The target is Glutaredoxin-C8 from Trichinella.

Target sequence: MSEMARQFILETVQKYPVAVFSKLTCPYCTRVKEMFNFYELPKEKYTIVELDGRPDEELLKEVFQNITGARTVPRIFINGKCIGGCDNMTKLHQSGELGRMLEELGLLTCYFAISFNFTN

Starting binder sequence: MTLEELERRYLRTMDELLEAYLRTMRALKGESEEAKRAARMAYYRRMMRVQRAKKRAAERIRRAQ

In silico complex, binder last:
């Protein structure tokens, strides 16, 4: 049971450079999704997994606790690594570091990269 | 002013910019992609301006000590 939840999470974060585990009823999850929309990520590089109504929700949260140290949503993974939740992402976004990380992974459009200097 | 006070002011300003951006994007639902991209660019430029200003202010505080 827990092994299937762990495998699902690992496969998801390996397949998608940006993966967000979320609940539709969570305002912080909504804010995270809105912030990622700013970056206009390619659909094939970004996934959102909504936990609402999933029979394995509690198992997924147990795996989050084990591998990231927290079971709460949002749980945000970039390049296979957990960056934390909404507060962690907000800090990276506001400092410009999130944009730099995404650009280094090749996830920003040429228009975005030309228009902005993420290294300033 | 202290570095701690500067950080609090910076974070407050950045939160205000994000909230204004999110309101703008919600108001632009159904509008052109050009208008949406312009709003995103304007928001990003404001963020960077505030970040650079905070870095300069922090340096001035450190030199005054």
């Amino acid at each position: 049971m827990s092994e299937m939840a762990r495998q699902f999470i690992l496969e998801t974060v390996q397949k998608y450079p940006v993966a967000v585990f979320s609940k539709l009823t969570c305002p912080y999850c909504t804010r995270v999704k809105e912030m990622f929309n700013f970056y206009e990520l390619p659909k094939e590089k970004y996934t959102i997994v909504e936990l609402d109504g999933r029979p394995d929700e509690e198992l997924l949260k147990e795996v989050f606790q084990n591998i990231t140290g927290a079971r709460t949503v949002p749980r945000i993974f970039i390049n296979g690594k957990c960056i934390g939740g909404c507060d962690n992402m907000t800090k990276l976004h506001q400092s410009g570091e999130l944009g730099r990380m995404l650009e280094e992974l090749g996830l920003l459009t040429c228009y975005f990269a030309i228009s902005f200097n993420f290294t300033n | 002013m202290t570095l701690e006070e500067l950080e609090r002011r910076y974070l407050r300003t950045m939160d205000e910019l994000l909230e204004a951006y999110l309101r703008t994007m919600r108001a632009l639902k159904g509008e052109s992609e050009e208008a949406k991209r312009a709003a995103r660019m304007a928001y990003y430029r404001r963020m960077m301006r505030v970040q650079r200003a905070k870095k300069r202010a922090a340096e001035r505080i450190r030199r005054a000590q």

All structures and binding outcomes described here are computed predictions rather than measurements.

## Trial 1: D15L

In the binder's first helix, D15 hydrogen-bonds to target Q94. Once D15L is made, the predicted interaction is weakened. Leucine only grazes Q94, and the binder shifts, rearranging contacts along both helices. The lost hydrogen bond probably helps to position the binder. The starting design remains the parent sequence.

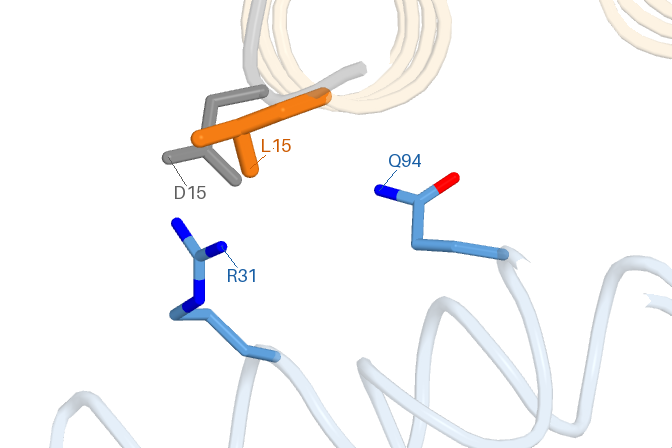
D15L beside target R31 and Q94, with the old side chain in gray, the new one in orange and target residues in blue. Dashes in these pictures mark polar contacts in a single prediction; the text counts only contacts that most of the models share.

## Trial 2: Q51L

Q51, in the binder's second helix, rests against target S95 and hydrogen-bonds to its backbone. Compared with the parent sequence, Q51L is predicted to enhance affinity. Leucine stays against S95 without the hydrogen bond, while binder M47 loses its packing with target H93. These contacts do not explain the gain, though leucine's preference for helices may contribute. Q51L is carried forward.

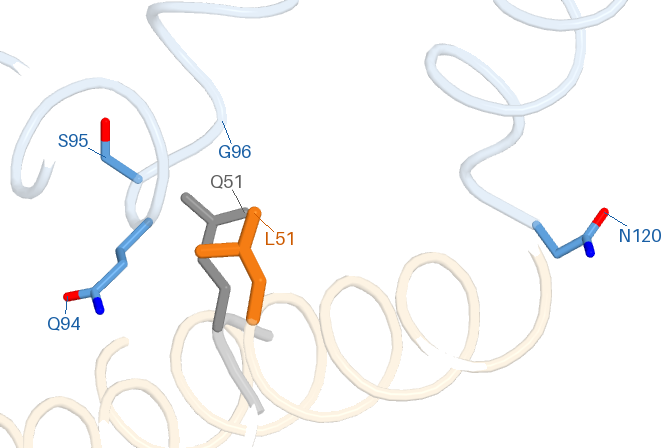
Q51L with target Q94, S95, G96 and N120.

## Trial 3: E19Q

Binder E19, in the first helix, forms a salt bridge with target R31. The E19Q variant is predicted to associate far less readily than the parent sequence. Glutamine scarcely reaches R31, and binder D15 loses its hydrogen bond to target Q94. Because glutamine and glutamate are nearly the same size, the negative charge is probably what matters. E19 stays.

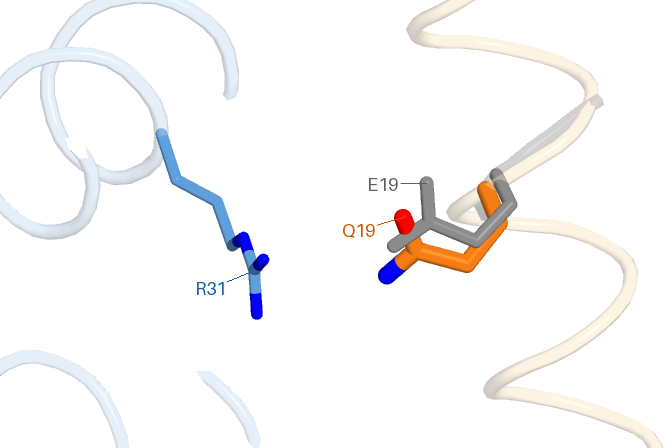
E19Q with target R31.

## Trial 4: L18V

L18, in the binder's first helix, lies against target M35. In silico, L18V should lower affinity sharply. The variant has no reliable placement on the target, so its contacts cannot be read. Valine is shorter and less suited to a helix, and it may fail to reach the nonpolar methionine. L18 is retained.

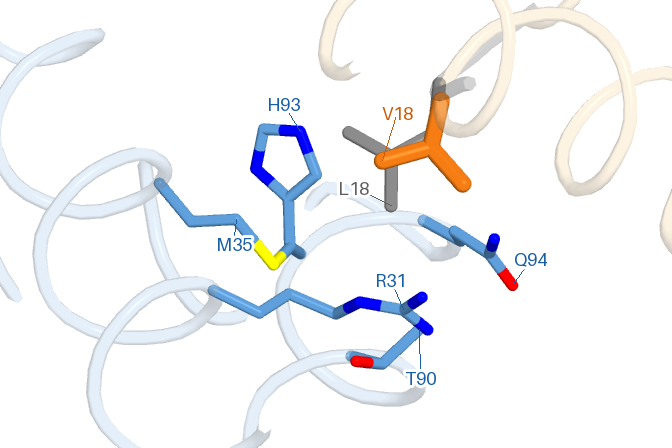
L18V among target R31, M35, T90, H93 and Q94.

## Trial 5: E19Q, Y44M and M47N

Binder E19 pairs with target R31. In the second helix, Y44 contacts target F38, S115 and F116, hydrogen-bonding to the backbone of the last two, while M47 brushes target H93 and F116. With E19Q, Y44M and M47N present, the binder's hold is expected to loosen greatly. No dependable structure emerges. E19Q is very damaging alone, so little can be inferred about its companions. None is kept.

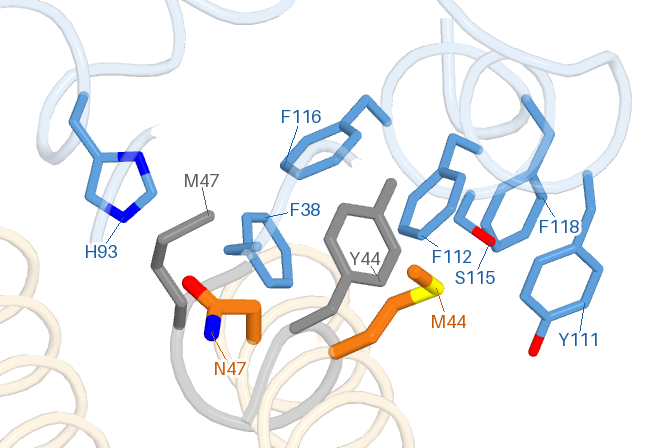
Y44M and M47N near target F38, H93, S115 and F116.

## Trial 6: M14T, M41L and L51S

Binder M14, in the first helix, touches target Q94, while M41 and L51, in the second, touch target Y111 and S95, respectively. Once M14T, M41L and L51S are made, the modelled interaction is undermined. T14 hydrogen-bonds to target Q94, S51 bonds to that residue's backbone, and L41 meets target S115. New hydrogen bonds must compete with water, and these may not repay the loss of larger nonpolar side chains. The parent sequence stands.

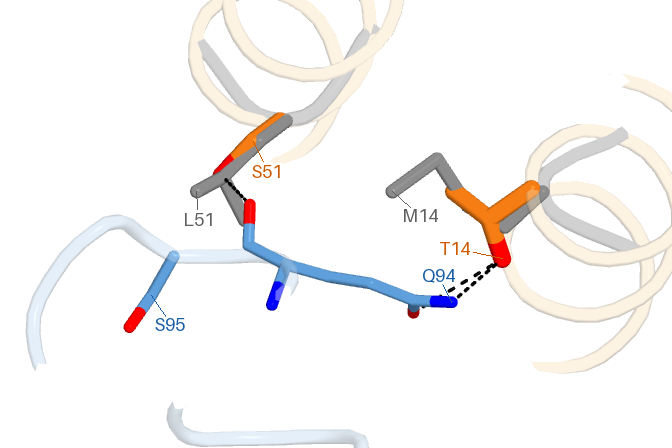
L51S and M14T near target Q94 and S95, with the old binder superimposed on the new pose.

## Trial 7: Y44F, M48R and R52E

In the binder's second helix, Y44 bonds to the target backbone at S115 and F116, M48 has no stable partner, and R52 grazes target F118. Relative to the parent sequence, Y44F, M48R and R52E are predicted to reduce affinity. F44 gives up the hydrogen bonds but adds contacts with target Y111 and F112. R48 meets target S115, and binder L51 moves from target S95 to F118. These mixed changes single out no cause, and the set is dropped.

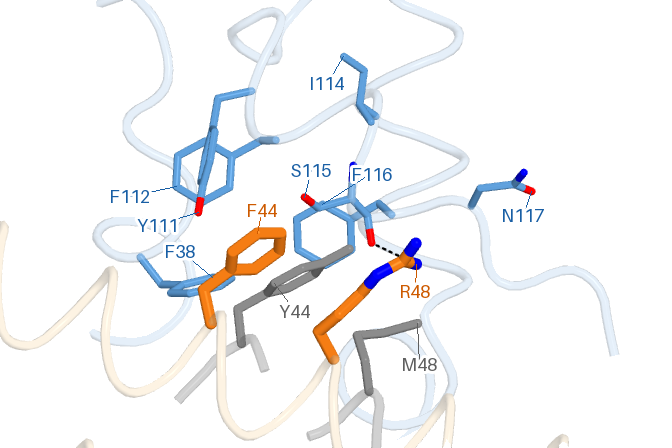
Y44F and M48R near target F38, Y111, F112, S115 and F116.

## Trial 8: L18D, L22F and R26V

Along the binder's first helix, L18 contacts target M35, L22 contacts target E34, and R26 forms a salt bridge with that same glutamate. The variant with L18D, L22F and R26V is computed to associate much less readily. D18 hydrogen-bonds to target Q94, F22 lies against target R31 and E34, and V26 makes no lasting contact. Putting a charge in place of the leucine beside M35 is a plausible cost, although the trial does not isolate it. All three are discarded.

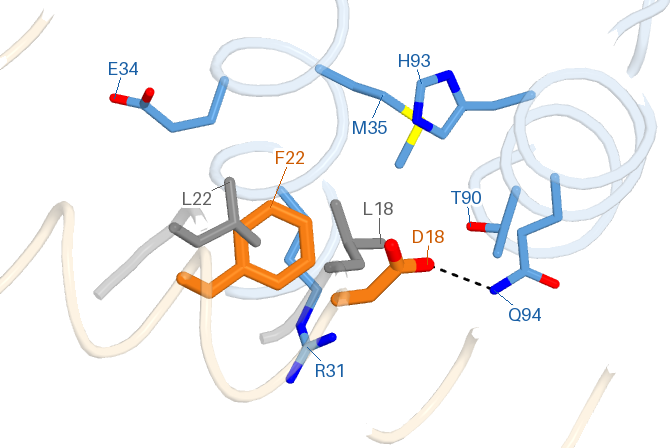
L18D and L22F near target R31, E34, M35 and Q94.

## Trial 9: L11H, R37E and L51P

Binder L11, in the first helix, skims target Q94, while R37 and L51, in the second, contact target Y111 and S95. In silico, L11H, R37E and L51P should lower affinity greatly. E37 still meets target Y111, but H11 and P51 have no stable partners, and binder Y10 loses its bond to the backbone of target Q94. Proline may distort the helix, and binder E33, now close to target E40, may add repulsion. The parent sequence is unchanged.

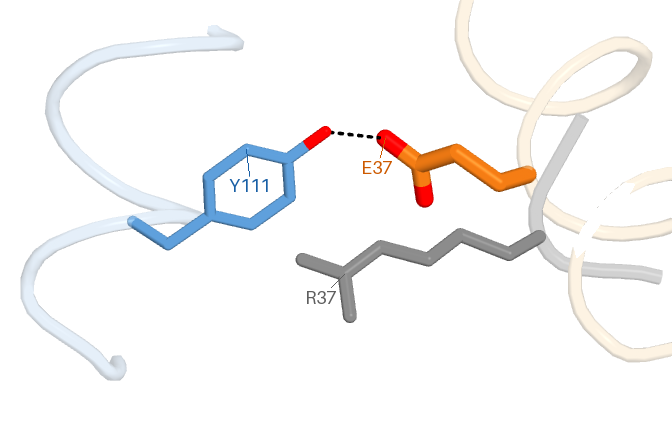
R37E with target Y111.

## Trial 10: R40L

R40, in the binder's second helix, lies against target F38 and E40 and forms a salt bridge with the latter. With R40L in place, the binder's predicted hold loosens severely. The complex is too uncertain to yield contacts. Arginine probably suits this spot because it offers both a hydrocarbon stem for the ring and a positive tip for the carboxylate, whereas leucine offers only hydrocarbon. R40 stays.

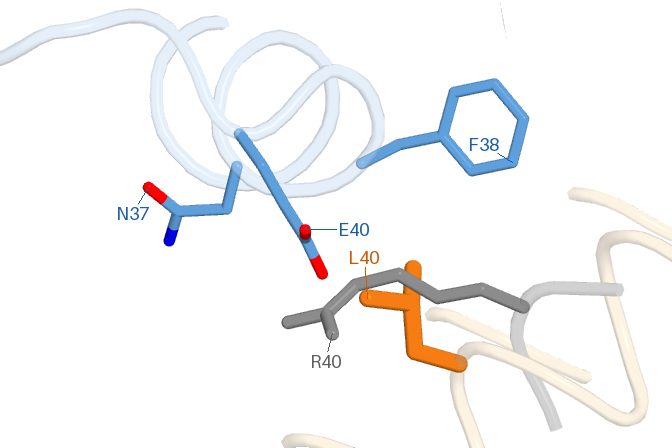
R40L with target N37, F38 and E40.

## Trial 11: D15H, E19V and L22N

Binder D15, E19 and L22 occupy successive turns of the first helix and engage target Q94, R31 and E34, respectively. Once D15H, E19V and L22N are made, the predicted interaction is badly undermined, and the binder cannot be placed with confidence. The result fits the earlier single mutations at positions 15 and 19, but leaves the effect of L22N unresolved. None is carried forward.

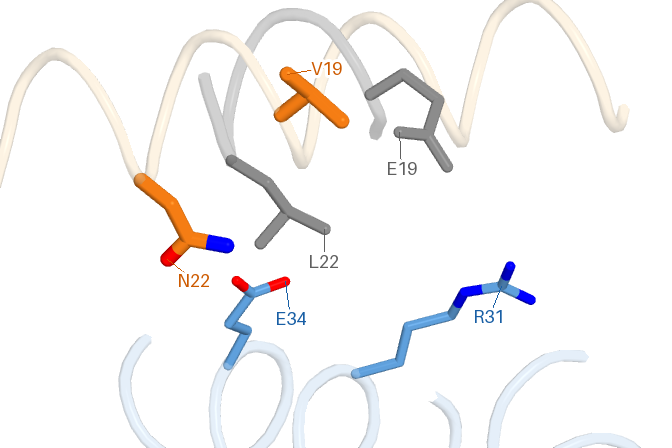
L22N and E19V with target R31 and E34.

## Trial 12: T2S, Y44W and M47F

Binder T2 sits in a loop with no stable target contact. Y44 lies against target F38, S115 and F116, and M47 only brushes target H93 and F116. Compared with the parent sequence, T2S, Y44W and M47F are predicted to enhance affinity.

S2 remains unengaged. W44 lacks the tyrosine's bonds to the target backbone but nestles among target F38, Y111, F112 and S115, while F47 presses against target H93 and F116. Elsewhere, binder Y10 and L18 gain packing with target Q94, R26 loses its salt bridge to target E34, and L51 eases away from target S95. The larger rings probably cover this aromatic patch more fully, though neither can be credited separately. All three mutations enter the parent sequence.

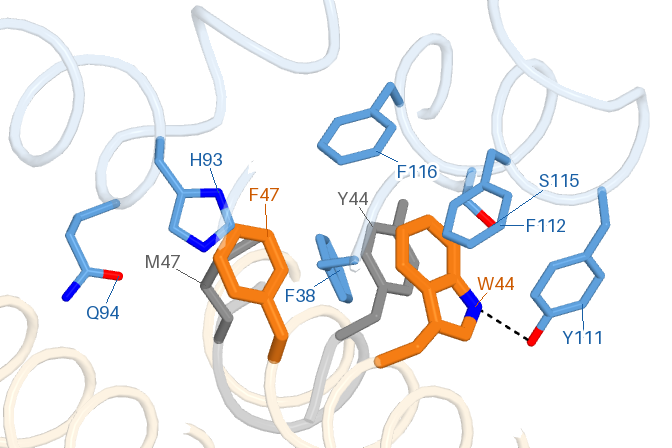
Y44W and M47F among target F38, H93, Y111, F112, S115 and F116.

## Trial 13: L18S, F47Q and L51R

Binder L18 now contacts target M35 and Q94, F47 contacts target H93 and F116, and L51 skims target S95 and G96. The variant with L18S, F47Q and L51R is expected to associate far less readily than the parent sequence. No trustworthy arrangement is found. Making all three side chains polar probably removes nonpolar packing from both helices at once. The mutations are dropped.

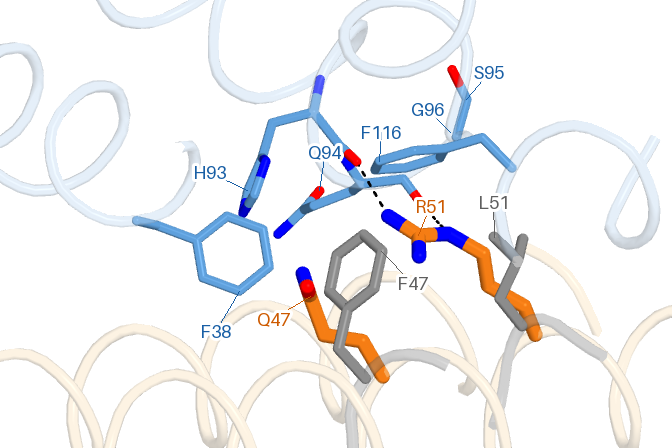
F47Q and L51R near target H93, S95, G96 and F116.

## Trial 14: R37K, K55R and R56H

In the binder's second helix, R37 now forms a salt bridge with target E40, K55 touches target T119 near the like charge of target R100, and R56 has no stable partner. In silico, R37K, K55R and R56H should leave affinity about the same. K37 loses the salt bridge, R55 meets target F118, and H56 stays unengaged. The bridge from position 37 appears dispensable, unless another change offsets its loss. The parent sequence is retained.

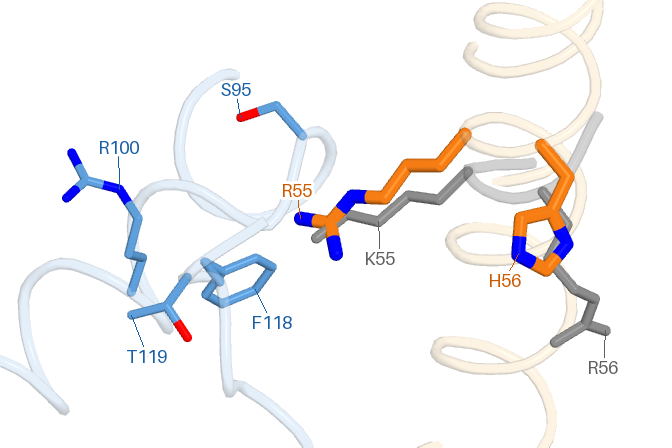
K55R and R56H with target S95, R100, F118 and T119.

## Trial 15: R8E, W44Y and F47Q

Binder R8, in the first helix, makes no lasting contact, whereas W44 and F47 cover the target's aromatic patch. With R8E, W44Y and F47Q present, the binder's hold is predicted to loosen greatly. E8 finds no partner. Y44 touches target F38 and S115 and bonds to the backbone of target Y111, but Q47 only grazes target F38 and H93. Binder M48 also loses target F116. Reduced aromatic packing is the likely cost, and the return of the salt bridge from binder R26 does not make up for it. None is kept.

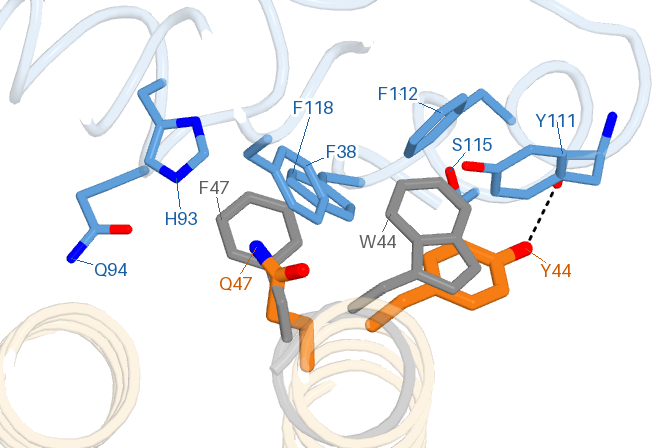
W44Y and F47Q near target F38, H93, Y111, F112 and S115.

## Trial 16: L18Y, L22N and M48Y

Binder L18 contacts target M35 and Q94, L22 contacts target R31 and E34, and M48 contacts target S115 and F116. Once L18Y, L22N and M48Y are made, the computed interaction is severely weakened. No reliable structure is available to explain why. Tyrosine may fit poorly where a slimmer side chain lies, and asparagine offers less nonpolar surface than leucine. The parent sequence stands.

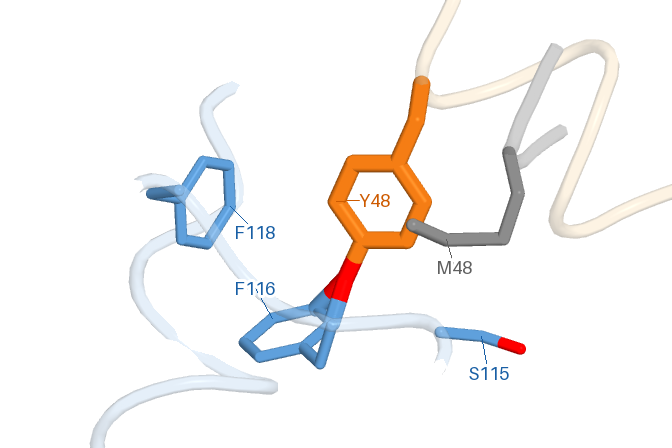
M48Y with target S115, F116 and F118.

## What the predictions favor

The best design in the series is that of trial 12, which carries T2S, Y44W, M47F and Q51L. It is predicted to bind far better than the starting design, and its interface is modelled with confidence.

Final binder sequence: MSLEELERRYLRTMDELLEAYLRTMRALKGESEEAKRAARMAYWRRFMRVLRAKKRAAERIRRAQ

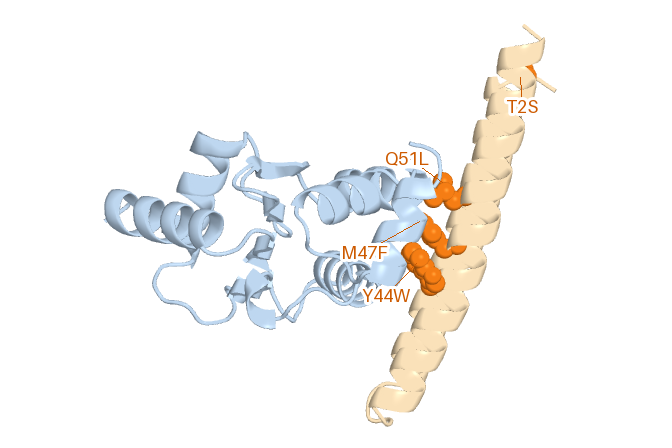
The final complex, with the target in pale blue, the binder in pale orange and the side chains that differ from the start as orange spheres.

On the binder's first helix, the predictions favor a hydrogen-bonding aspartate at position 15 for target Q94, a leucine at 18 for target M35, and a negatively charged glutamate at 19 for target R31. On the second, they favor arginine at 40, opposite target E40. Single mutations support each of these choices. Binder Y10, M14 and L22 add packing nearby, but are not tested alone.

The target's aromatic patch, formed by F38, H93, Y111, F112 and F116, appears to prefer large rings, with tryptophan at binder position 44 and phenylalanine at 47 the best pair tried. Leucine is favored over glutamine at 51, although its final contact is slight. Positions 37, 55 and 56 tolerate the mild substitutions tried together.

The predictions argue against removing the charged side chains at binder positions 15, 19 and 40, or shortening the leucine at 18. With less certainty, since the evidence comes from combined mutations, they also disfavor polar residues at 18, 22 and 47 and proline within the second helix. A new hydrogen bond is a poor trade in these models when it comes at the expense of nonpolar packing.